Interviewer: How does an antibody grip a helical surface where alanines and leucines lie beside acidic side chains? The target is flagellar protein FliT from Laribacter hongkongensis.

Its sequence: MAMSEPVHELHSVLRQLEAWLNSSGEDVSQLEAALTRYSEQAALLADLLEQDSVPADQLSGLAELHQRVFALMQSRHADLAHQLSSERQVTRIQRAYGG

The starting antibody Fv, numbered sequentially along each chain: VH: QVQLVESGAEVKKPGSSVKVSCKASGGTLNKYAASWVRQAPGQGPEWMGGIIPLLRREKYAPKFQGRVTITADDFAGTVYMELSSLRSEDTAMYYCAKSSTMKINSPMDVWGKGTTVTVSS VL: QSVLTQPPSVSAAPGQKVTISCSGSSSNIGVGYVSWYQQLPGTAPKLLIYDNNKRPSGIPDRFSGSKSGTSATLGITGLQTGDEADYYCGTSDRSGTRQWVFGGGTKLTVL

Backbone model:
Amino acid sequence: MAMSEPVHELHSVLRQLEAWLNSSGEDVSQLEAALTRYSEQAALLADLLEQDSVPADQLSGLAELHQRVFALMQSRHADLAHQLSSERQVTRIQRAYGG
Amino acid sequence: QVQLVESGAEVKKPGSSVKVSCKASGGTLNKYAASWVRQAPGQGPEWMGGIIPLLRREKYAPKFQGRVTITADDFAGTVYMELSSLRSEDTAMYYCAKSSTMKINSPMDVWGKGTTVTVSS
Amino acid sequence: QSVLTQPPSVSAAPGQKVTISCSGSSSNIGVGYVSWYQQLPGTAPKLLIYDNNKRPSGIPDRFSGSKSGTSATLGITGLQTGDEADYYCGTSDRSGTRQWVFGGGTKLTVL
Repeated sequence: MAMSEPVHELHSVLRQLEAWLNSSGEDVSQLEAALTRYSEQAALLADLLEQDSVPADQLSGLAELHQRVFALMQSRHADLAHQLSSERQVTRIQRAYGG
Repeated sequence: QVQLVESGAEVKKPGSSVKVSCKASGGTLNKYAASWVRQAPGQGPEWMGGIIPLLRREKYAPKFQGRVTITADDFAGTVYMELSSLRSEDTAMYYCAKSSTMKINSPMDVWGKGTTVTVSS
Repeated sequence: QSVLTQPPSVSAAPGQKVTISCSGSSSNIGVGYVSWYQQLPGTAPKLLIYDNNKRPSGIPDRFSGSKSGTSATLGITGLQTGDEADYYCGTSDRSGTRQWVFGGGTKLTVL
């Protein structure tokens, strides 16, 4: 198998987040669903890493994509506060991924 | 190559909490696991816990479970350690360190210079 | 007390060889990989050896490591006065919740 399923899913979620951030980003439910799916797949990957079941070379591409997406999120911080329907959602994003 | 710098030294009273930050430069920590290690004067290093920032996965040494919280800010490449209910025995040098992989219990190849936390009345 | 046992001190003259032992158990050294750290006075620990016997870039080959059963050994040849430091072994321990453990340390004196 070329890539572990959680690695593949995390790439997919991060590309979904990237697309959302590059658009108007008005659908908060889509953002929230993507973050939930990220959390679920991240937990699965962490368990596989504990078992030494993931080749290290599968992770560098994921880390690079993650860095790019969260840099994009950082640059949109003020806009995200206005686009989200509640202070709770902005605070959750800030706690999970920082400023 | 990634370099690590802890926040400045702290003097705290017993019963309080301390939060130390560890900032990465020359890269980020999202490819690695990071650990917090302390060293009391005249003693060996003591692993407190670690985190995989990309995955938000934390592990804590049983000795510190319930008093330590390790978190990460993915955007800034910063890892934090908060130790609560401080007592004089917590006086030590606190180091952050990274592994070369995303495995928490693995060798620590880059260390910060450390920061002192002093707990006194 | 420390899960990994090291002699408290060792000494030797410049140019000589010294070994530093690290004794553990089947739940740590027996199933895990050993790393070694050098701590010069007033500095942070520095990785010398990882995965039992591998050297990071920049570590001279007069530093070596080995593992047999539940014990590990750091070897240092051609001793220099700049090698005077504390040395720690480290590994993953699996006897309960997985954690990283260090040895109590060995002070190397170069006479």

Designer: It has to cover the nonpolar patches while accommodating the charges. All structures and binding effects here are computed, not measured, and may be mistaken.

Interviewer: What do heavy-chain L55F and R56Y do in CDR-H2?

Designer: This mutant is predicted to bind far worse than the starting design, our reference. Originally, L55 rests on target A42, L45 and A46, and R56 hydrogen-bonds to the target's A96 backbone. The mutant has no reliable placement, so crowding by the rings is only a guess.

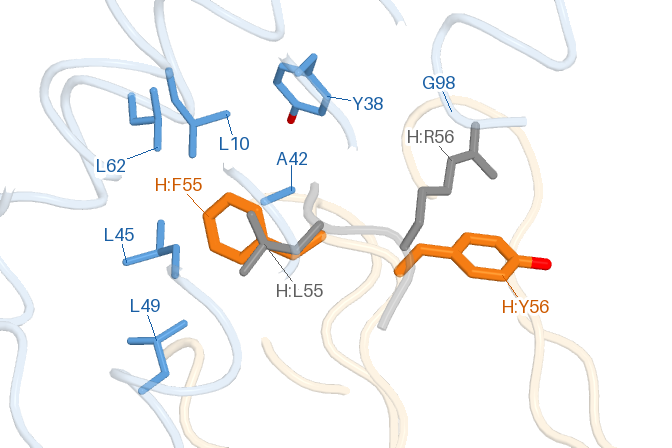
Heavy-chain L55F and R56Y near target A42, L45 and G98, with old side chains gray, new ones orange and target residues blue. Here and below, any dashes link polar atoms that lie close in one sampled model; some don't hold up in repeat predictions, and the text doesn't count them.

Interviewer: And heavy-chain K103H with light-chain R98Y, both in CDR3 loops?

Designer: Together they are predicted to be damaging. K103's salt bridge to target D52 gives way to a glancing histidine contact. R98 hydrogen-bonds to the target's E50 backbone, while tyrosine finds no steady partner. Losing positive charge beside these acids plausibly hurts.

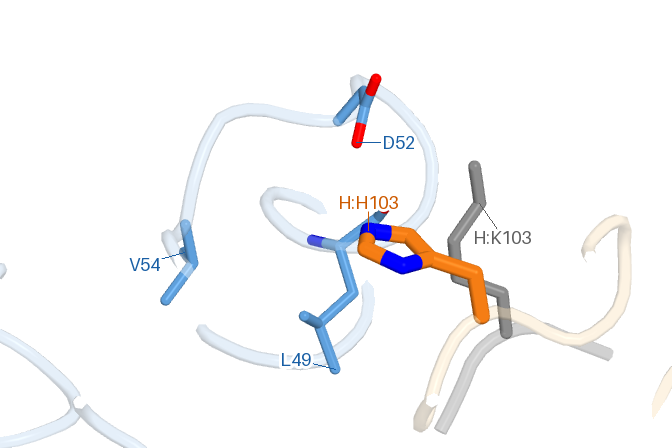
Heavy-chain K103H with target L49, D52 and V54.

Interviewer: What about heavy-chain K31F, in CDR-H1?

Designer: Predicted binding is far worse. Lysine lies against target A63, but with phenylalanine no convincing complex forms. A rigid ring may not fit against that helix.

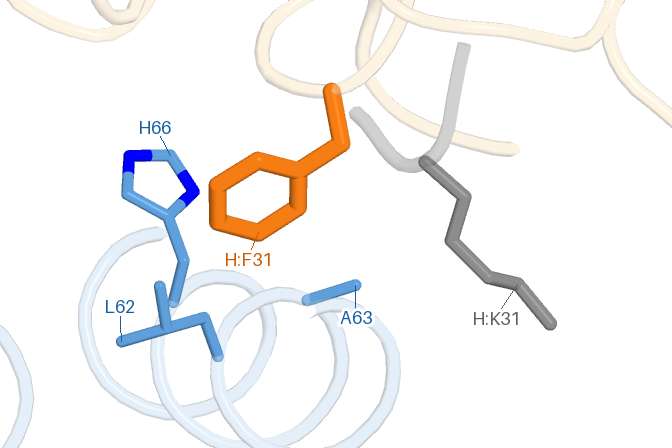
Heavy-chain K31F with target L62, A63 and H66.

Interviewer: How do heavy-chain L54F and R57Y fare in CDR-H2?

Designer: The pair is predicted to bind worse. Like leucine, F54 touches target L62 and hydrogen-bonds through its backbone to target Y38. Y57 covers target A43 and A46 but lacks arginine's salt bridge to D47 and hydrogen bond to the A43 backbone. Heavy-chain K31 also leaves target A63, so the cause is uncertain.

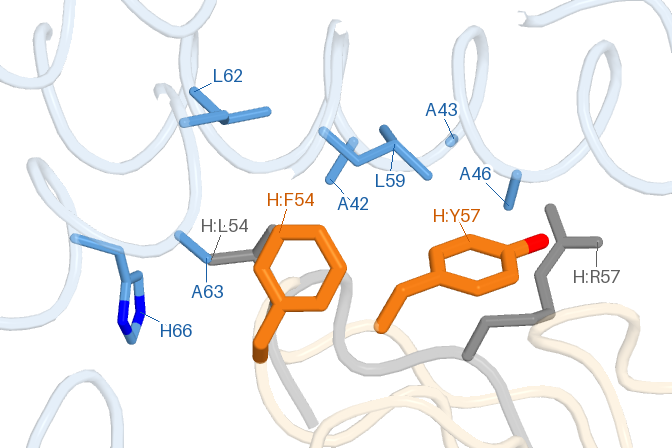
Heavy-chain L54F and R57Y with target A43, A46, L62 and H66.

Interviewer: Take heavy-chain N30L in CDR-H1 and K59F in CDR-H2.

Designer: These are predicted to be severely damaging. N30 hydrogen-bonds to target H66 and the A63 backbone, which a leucine side chain cannot do, and K59 leans on target E50. The mutant's placement is too uncertain to reveal new contacts.

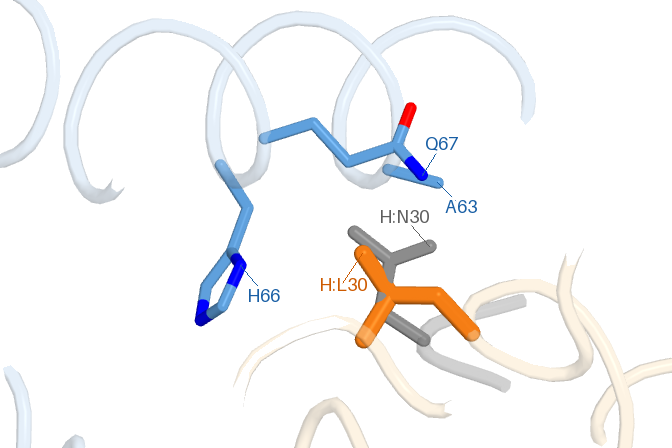
Heavy-chain N30L with target A63, H66 and Q67.

Interviewer: What happens with the smaller side chains of heavy-chain L54A and R56N?

Designer: That mutant is predicted to bind worse. A54 keeps the backbone bond to target Y38 but no longer reaches target L62. N56 gives up arginine's bond to target A96 and just grazes G98. Reduced nonpolar coverage may contribute.

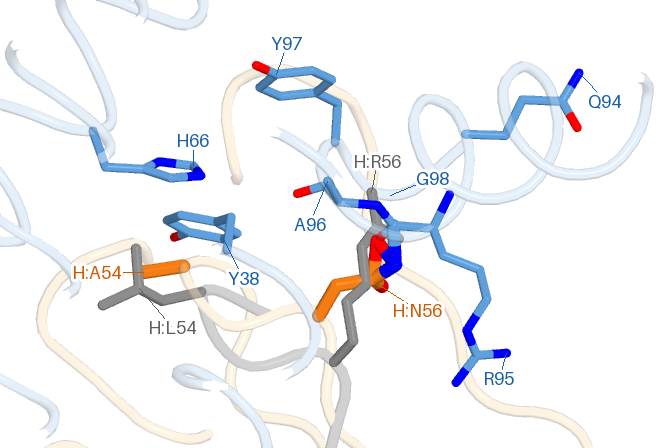
Heavy-chain L54A and R56N with target Y38, H66, A96 and G98.

Interviewer: And combining heavy-chain N30L with K31F?

Designer: The combination is predicted to bind far worse. The original residues meet target A63 and H66, whereas the mutant has no dependable binding geometry. K31F does that alone, so we learn little about N30L.

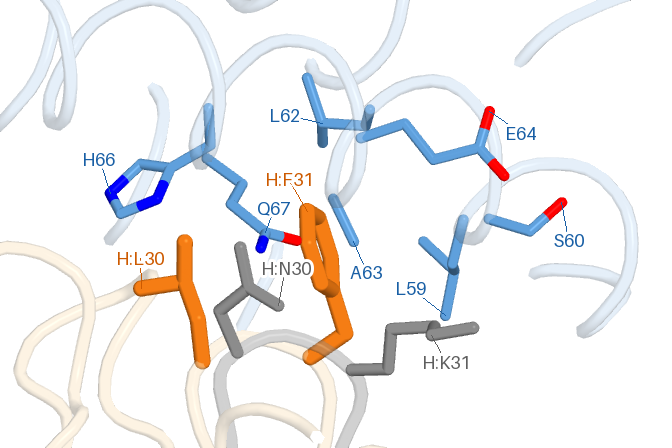
Heavy-chain K31F and N30L laid onto the earlier design's pose, near target A63, H66 and Q67.

Interviewer: What of heavy-chain K31T with I104F, the latter in CDR-H3?

Designer: This mutant is predicted to bind better and becomes the reference. Threonine keeps lysine's contact with target A63, and F104 brushes target E50 where isoleucine has no stable contact. In the heavy-chain framework, D74 gains contact with target F70, although heavy-chain N30 loses its bond to A63. A compact residue at 31 may sit more comfortably, but neither mutation is tested alone.

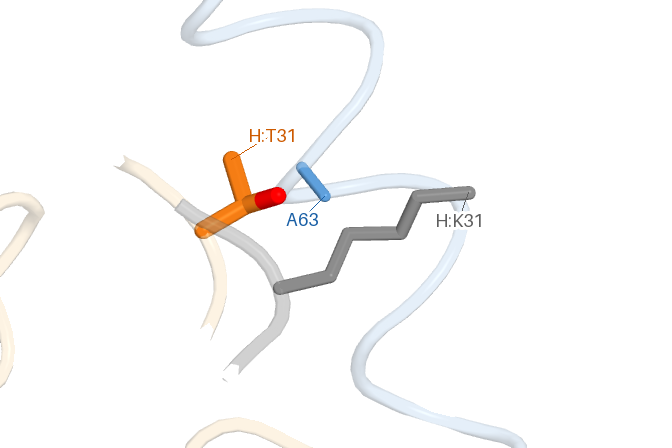
Heavy-chain K31T with target A63.

Interviewer: What does light-chain R98F do by itself?

Designer: It is predicted to be damaging. In this reference, arginine bonds to the target's E50 backbone and forms salt bridges with E50 and D52. Phenylalanine makes no lasting contact. Heavy-chain R57 picks up a salt bridge to E50, apparently without compensating, which suggests arginine suits this acidic patch.

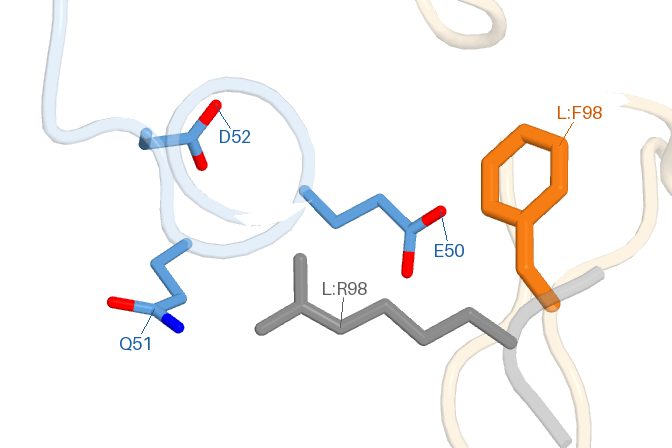
Light-chain R98F with target E50, Q51 and D52.

Interviewer: How about heavy-chain R56A with light-chain S92Y, in CDR-L3?

Designer: They are predicted to be advantageous, and both enter the reference. R56 by now only skims target G99; alanine settles against target R95, which also pairs with heavy-chain E58. Tyrosine hydrogen-bonds to target E50, where serine has no steady contact, though light-chain R98 loses its salt bridge there. Tyrosine's reach could help, as could removing a positive charge near R95.

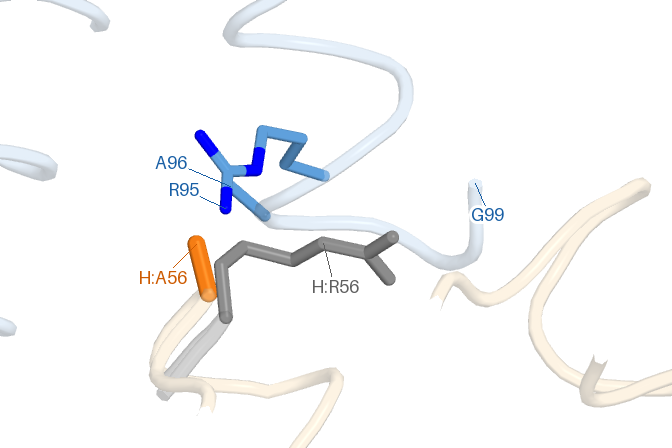
Heavy-chain R56A with target R95, A96 and G99.

Interviewer: And heavy-chain L54M?

Designer: Methionine is predicted to bind better, so it is carried forward. It preserves the backbone bond to target Y38 and the contact with H66, and reaches L62, which leucine misses in the preceding reference. Heavy-chain T31 and M102 gain contacts with target H66 and A63 respectively, while those with target R95 disappear. A long, flexible side chain seems to fit here.

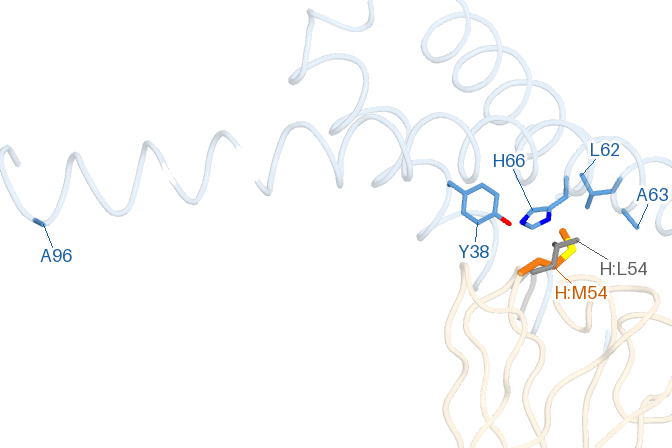
Heavy-chain L54M with target Y38, L62 and H66.

Interviewer: What follows from heavy-chain R57V and, in CDR-H3, N105A?

Designer: The mutant is predicted to bind worse. Valine retains contact with target A46 but loses the D47 salt bridge and the bond to the A43 backbone. Alanine drops asparagine's hydrogen bond to target D52. New light-chain contacts with target E50 apparently cannot offset these polar losses.

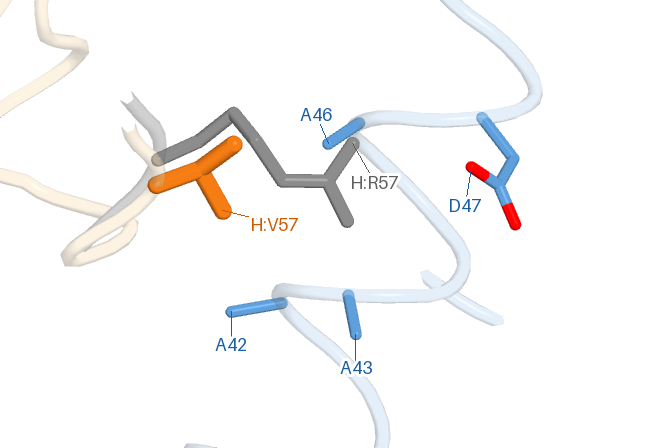
Heavy-chain R57V with target A43, A46 and D47.

Interviewer: Consider heavy-chain N30Y with M54S.

Designer: Predicted binding is worse. N30 now rests on target F70, and tyrosine extends that to H66, A96 and Y97, hydrogen-bonding to the A96 backbone. Serine keeps the backbone bond to target Y38 but loses methionine's contacts with L62 and H66. That loss may outweigh the ring's gains.

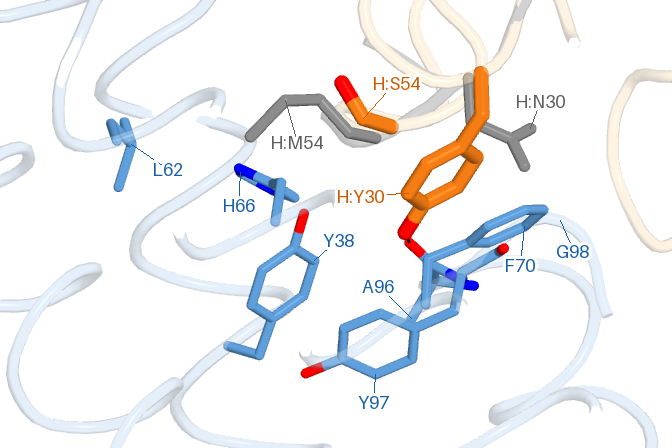
Heavy-chain N30Y and M54S with target Y38, L62, H66, F70 and A96.

Interviewer: What about valines, through heavy-chain T31V and K103V?

Designer: They are predicted to be tolerated, with little change, and the reference stands. V31 covers target A63, H66 and Q67 like threonine, minus the hydrogen bond to Q67, so shape may matter more than the hydroxyl. K103 now lies along target L49 and L59; valine keeps L49. Light-chain R98 gains a salt bridge to target D52.

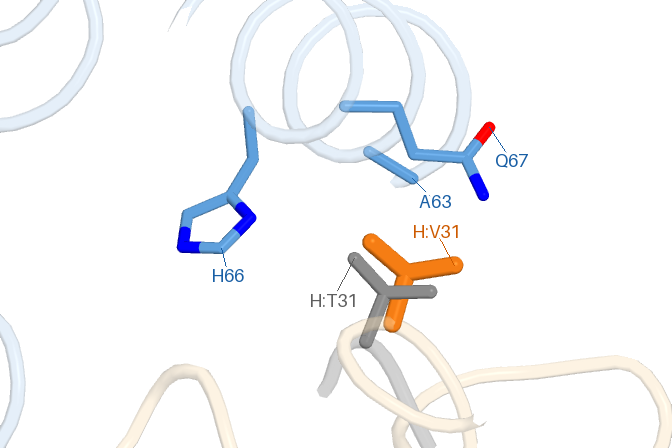
Heavy-chain T31V with target A63, H66 and Q67.

Interviewer: And heavy-chain F104D?

Designer: Aspartate is predicted to be damaging. It replaces a light touch on target E50 with a nearby negative charge, so repulsion is a likely cause. Light-chain Y92 and heavy-chain N105 also lose their hydrogen bonds to target E50 and D52.

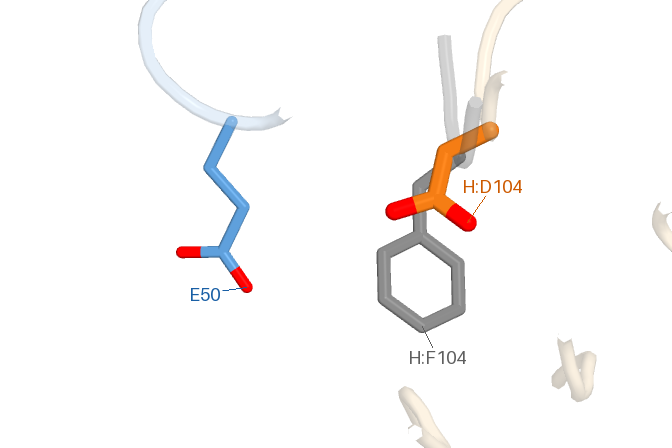
Heavy-chain F104D with target E50.

Interviewer: What do light-chain G32S in CDR-L1 and Q99R in CDR-L3 do?

Designer: The mutant is predicted to bind about the same, and neither mutation is kept. Neither position engages the target steadily, before or after, so the added charge probably has no partner.

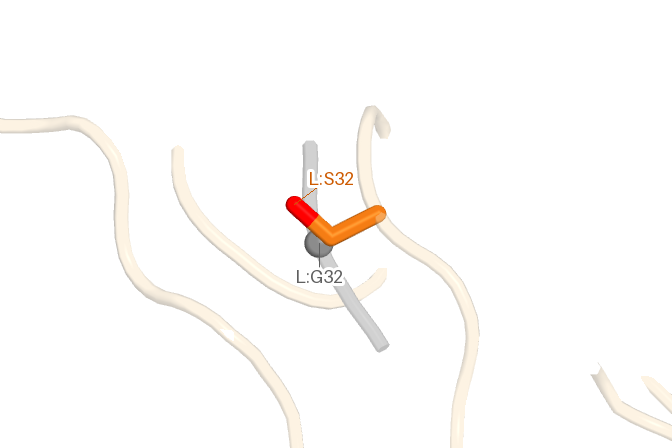
Light-chain G32S, with no target residue close enough to draw.

Interviewer: How does heavy-chain L55W fare with light-chain R98H?

Designer: It is predicted to bind far worse. Tryptophan adds target L10 and L49 to leucine's contacts, and histidine bonds to target E50, where arginine holds the backbone. However, heavy-chain M54 loses target L62 and heavy-chain T31 loses H66. The large ring may displace its neighbours, though losing arginine could also matter.

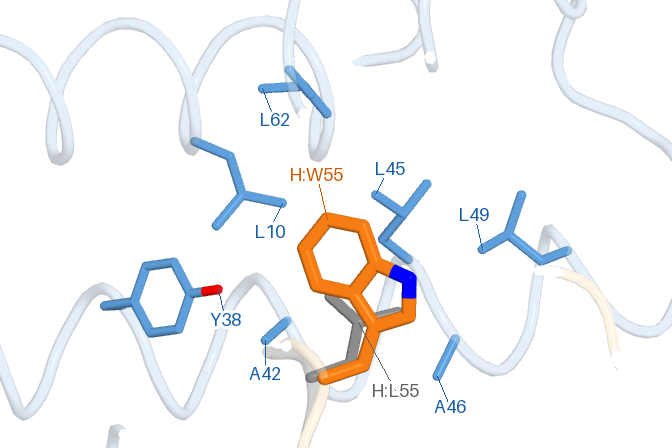
Heavy-chain L55W with target L10, A42, L45, A46 and L49.

Interviewer: And heavy-chain T31H with L55Y?

Designer: These are predicted to be strongly damaging. T31 fits against target A63, H66 and Q67, and L55 against A42, L45 and A46. With both rings, no trustworthy complex emerges, consistent with limited room at either site.

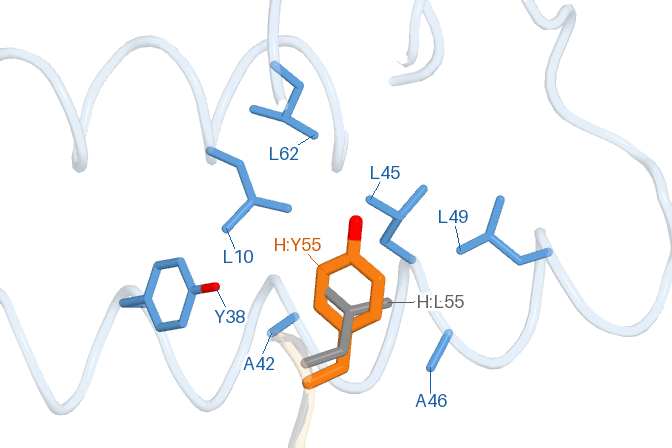
Heavy-chain L55Y with target Y38, A42, L45 and A46.

Interviewer: Which design is best overall?

Designer: The one with heavy-chain K31T, L54M, R56A and I104F plus light-chain S92Y. It is predicted to bind far better than the start, with a confidently modelled interface.

Its sequence: VH: QVQLVESGAEVKKPGSSVKVSCKASGGTLNTYAASWVRQAPGQGPEWMGGIIPMLAREKYAPKFQGRVTITADDFAGTVYMELSSLRSEDTAMYYCAKSSTMKFNSPMDVWGKGTTVTVSS VL: QSVLTQPPSVSAAPGQKVTISCSGSSSNIGVGYVSWYQQLPGTAPKLLIYDNNKRPSGIPDRFSGSKSGTSATLGITGLQTGDEADYYCGTYDRSGTRQWVFGGGTKLTVL

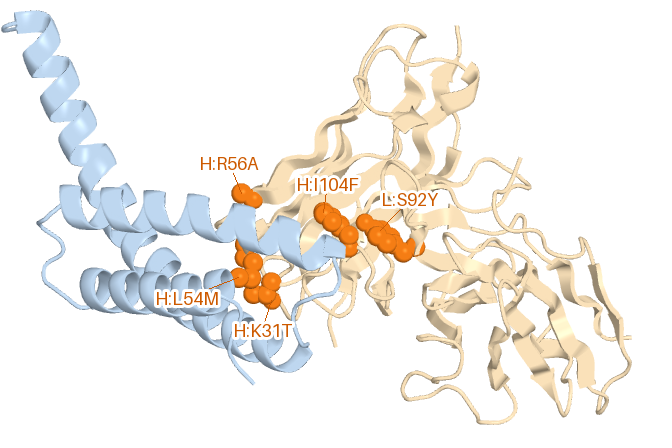
The final complex, with the target pale blue, the binder pale orange and side chains that differ from the start as orange spheres.

Interviewer: So what does this target want from a binder?

Designer: The predictions favor aliphatic or compact side chains against its helices: threonine or valine at heavy-chain 31, methionine at 54 reaching target L62 and H66, and leucine at 55 on target A42, L45 and A46. Heavy-chain M102 and K103 cover target L49 and L59, and heavy-chain framework F75 meets target M73, Q74 and H77.

Around the acids, they favor positive charges and hydrogen-bond donors. Heavy-chain R57 pairs with target D47; heavy-chain K59 and light-chain Y92 and R98 engage target E50; heavy-chain N105 and light-chain R94 engage target D52.

They argue against negative charge at heavy-chain 104, and against phenylalanine at heavy-chain 31 or light-chain 98. Rings at heavy-chain 55, shortening heavy-chain 54 and replacing heavy-chain R57 also look unfavorable, though that evidence comes only from paired mutations.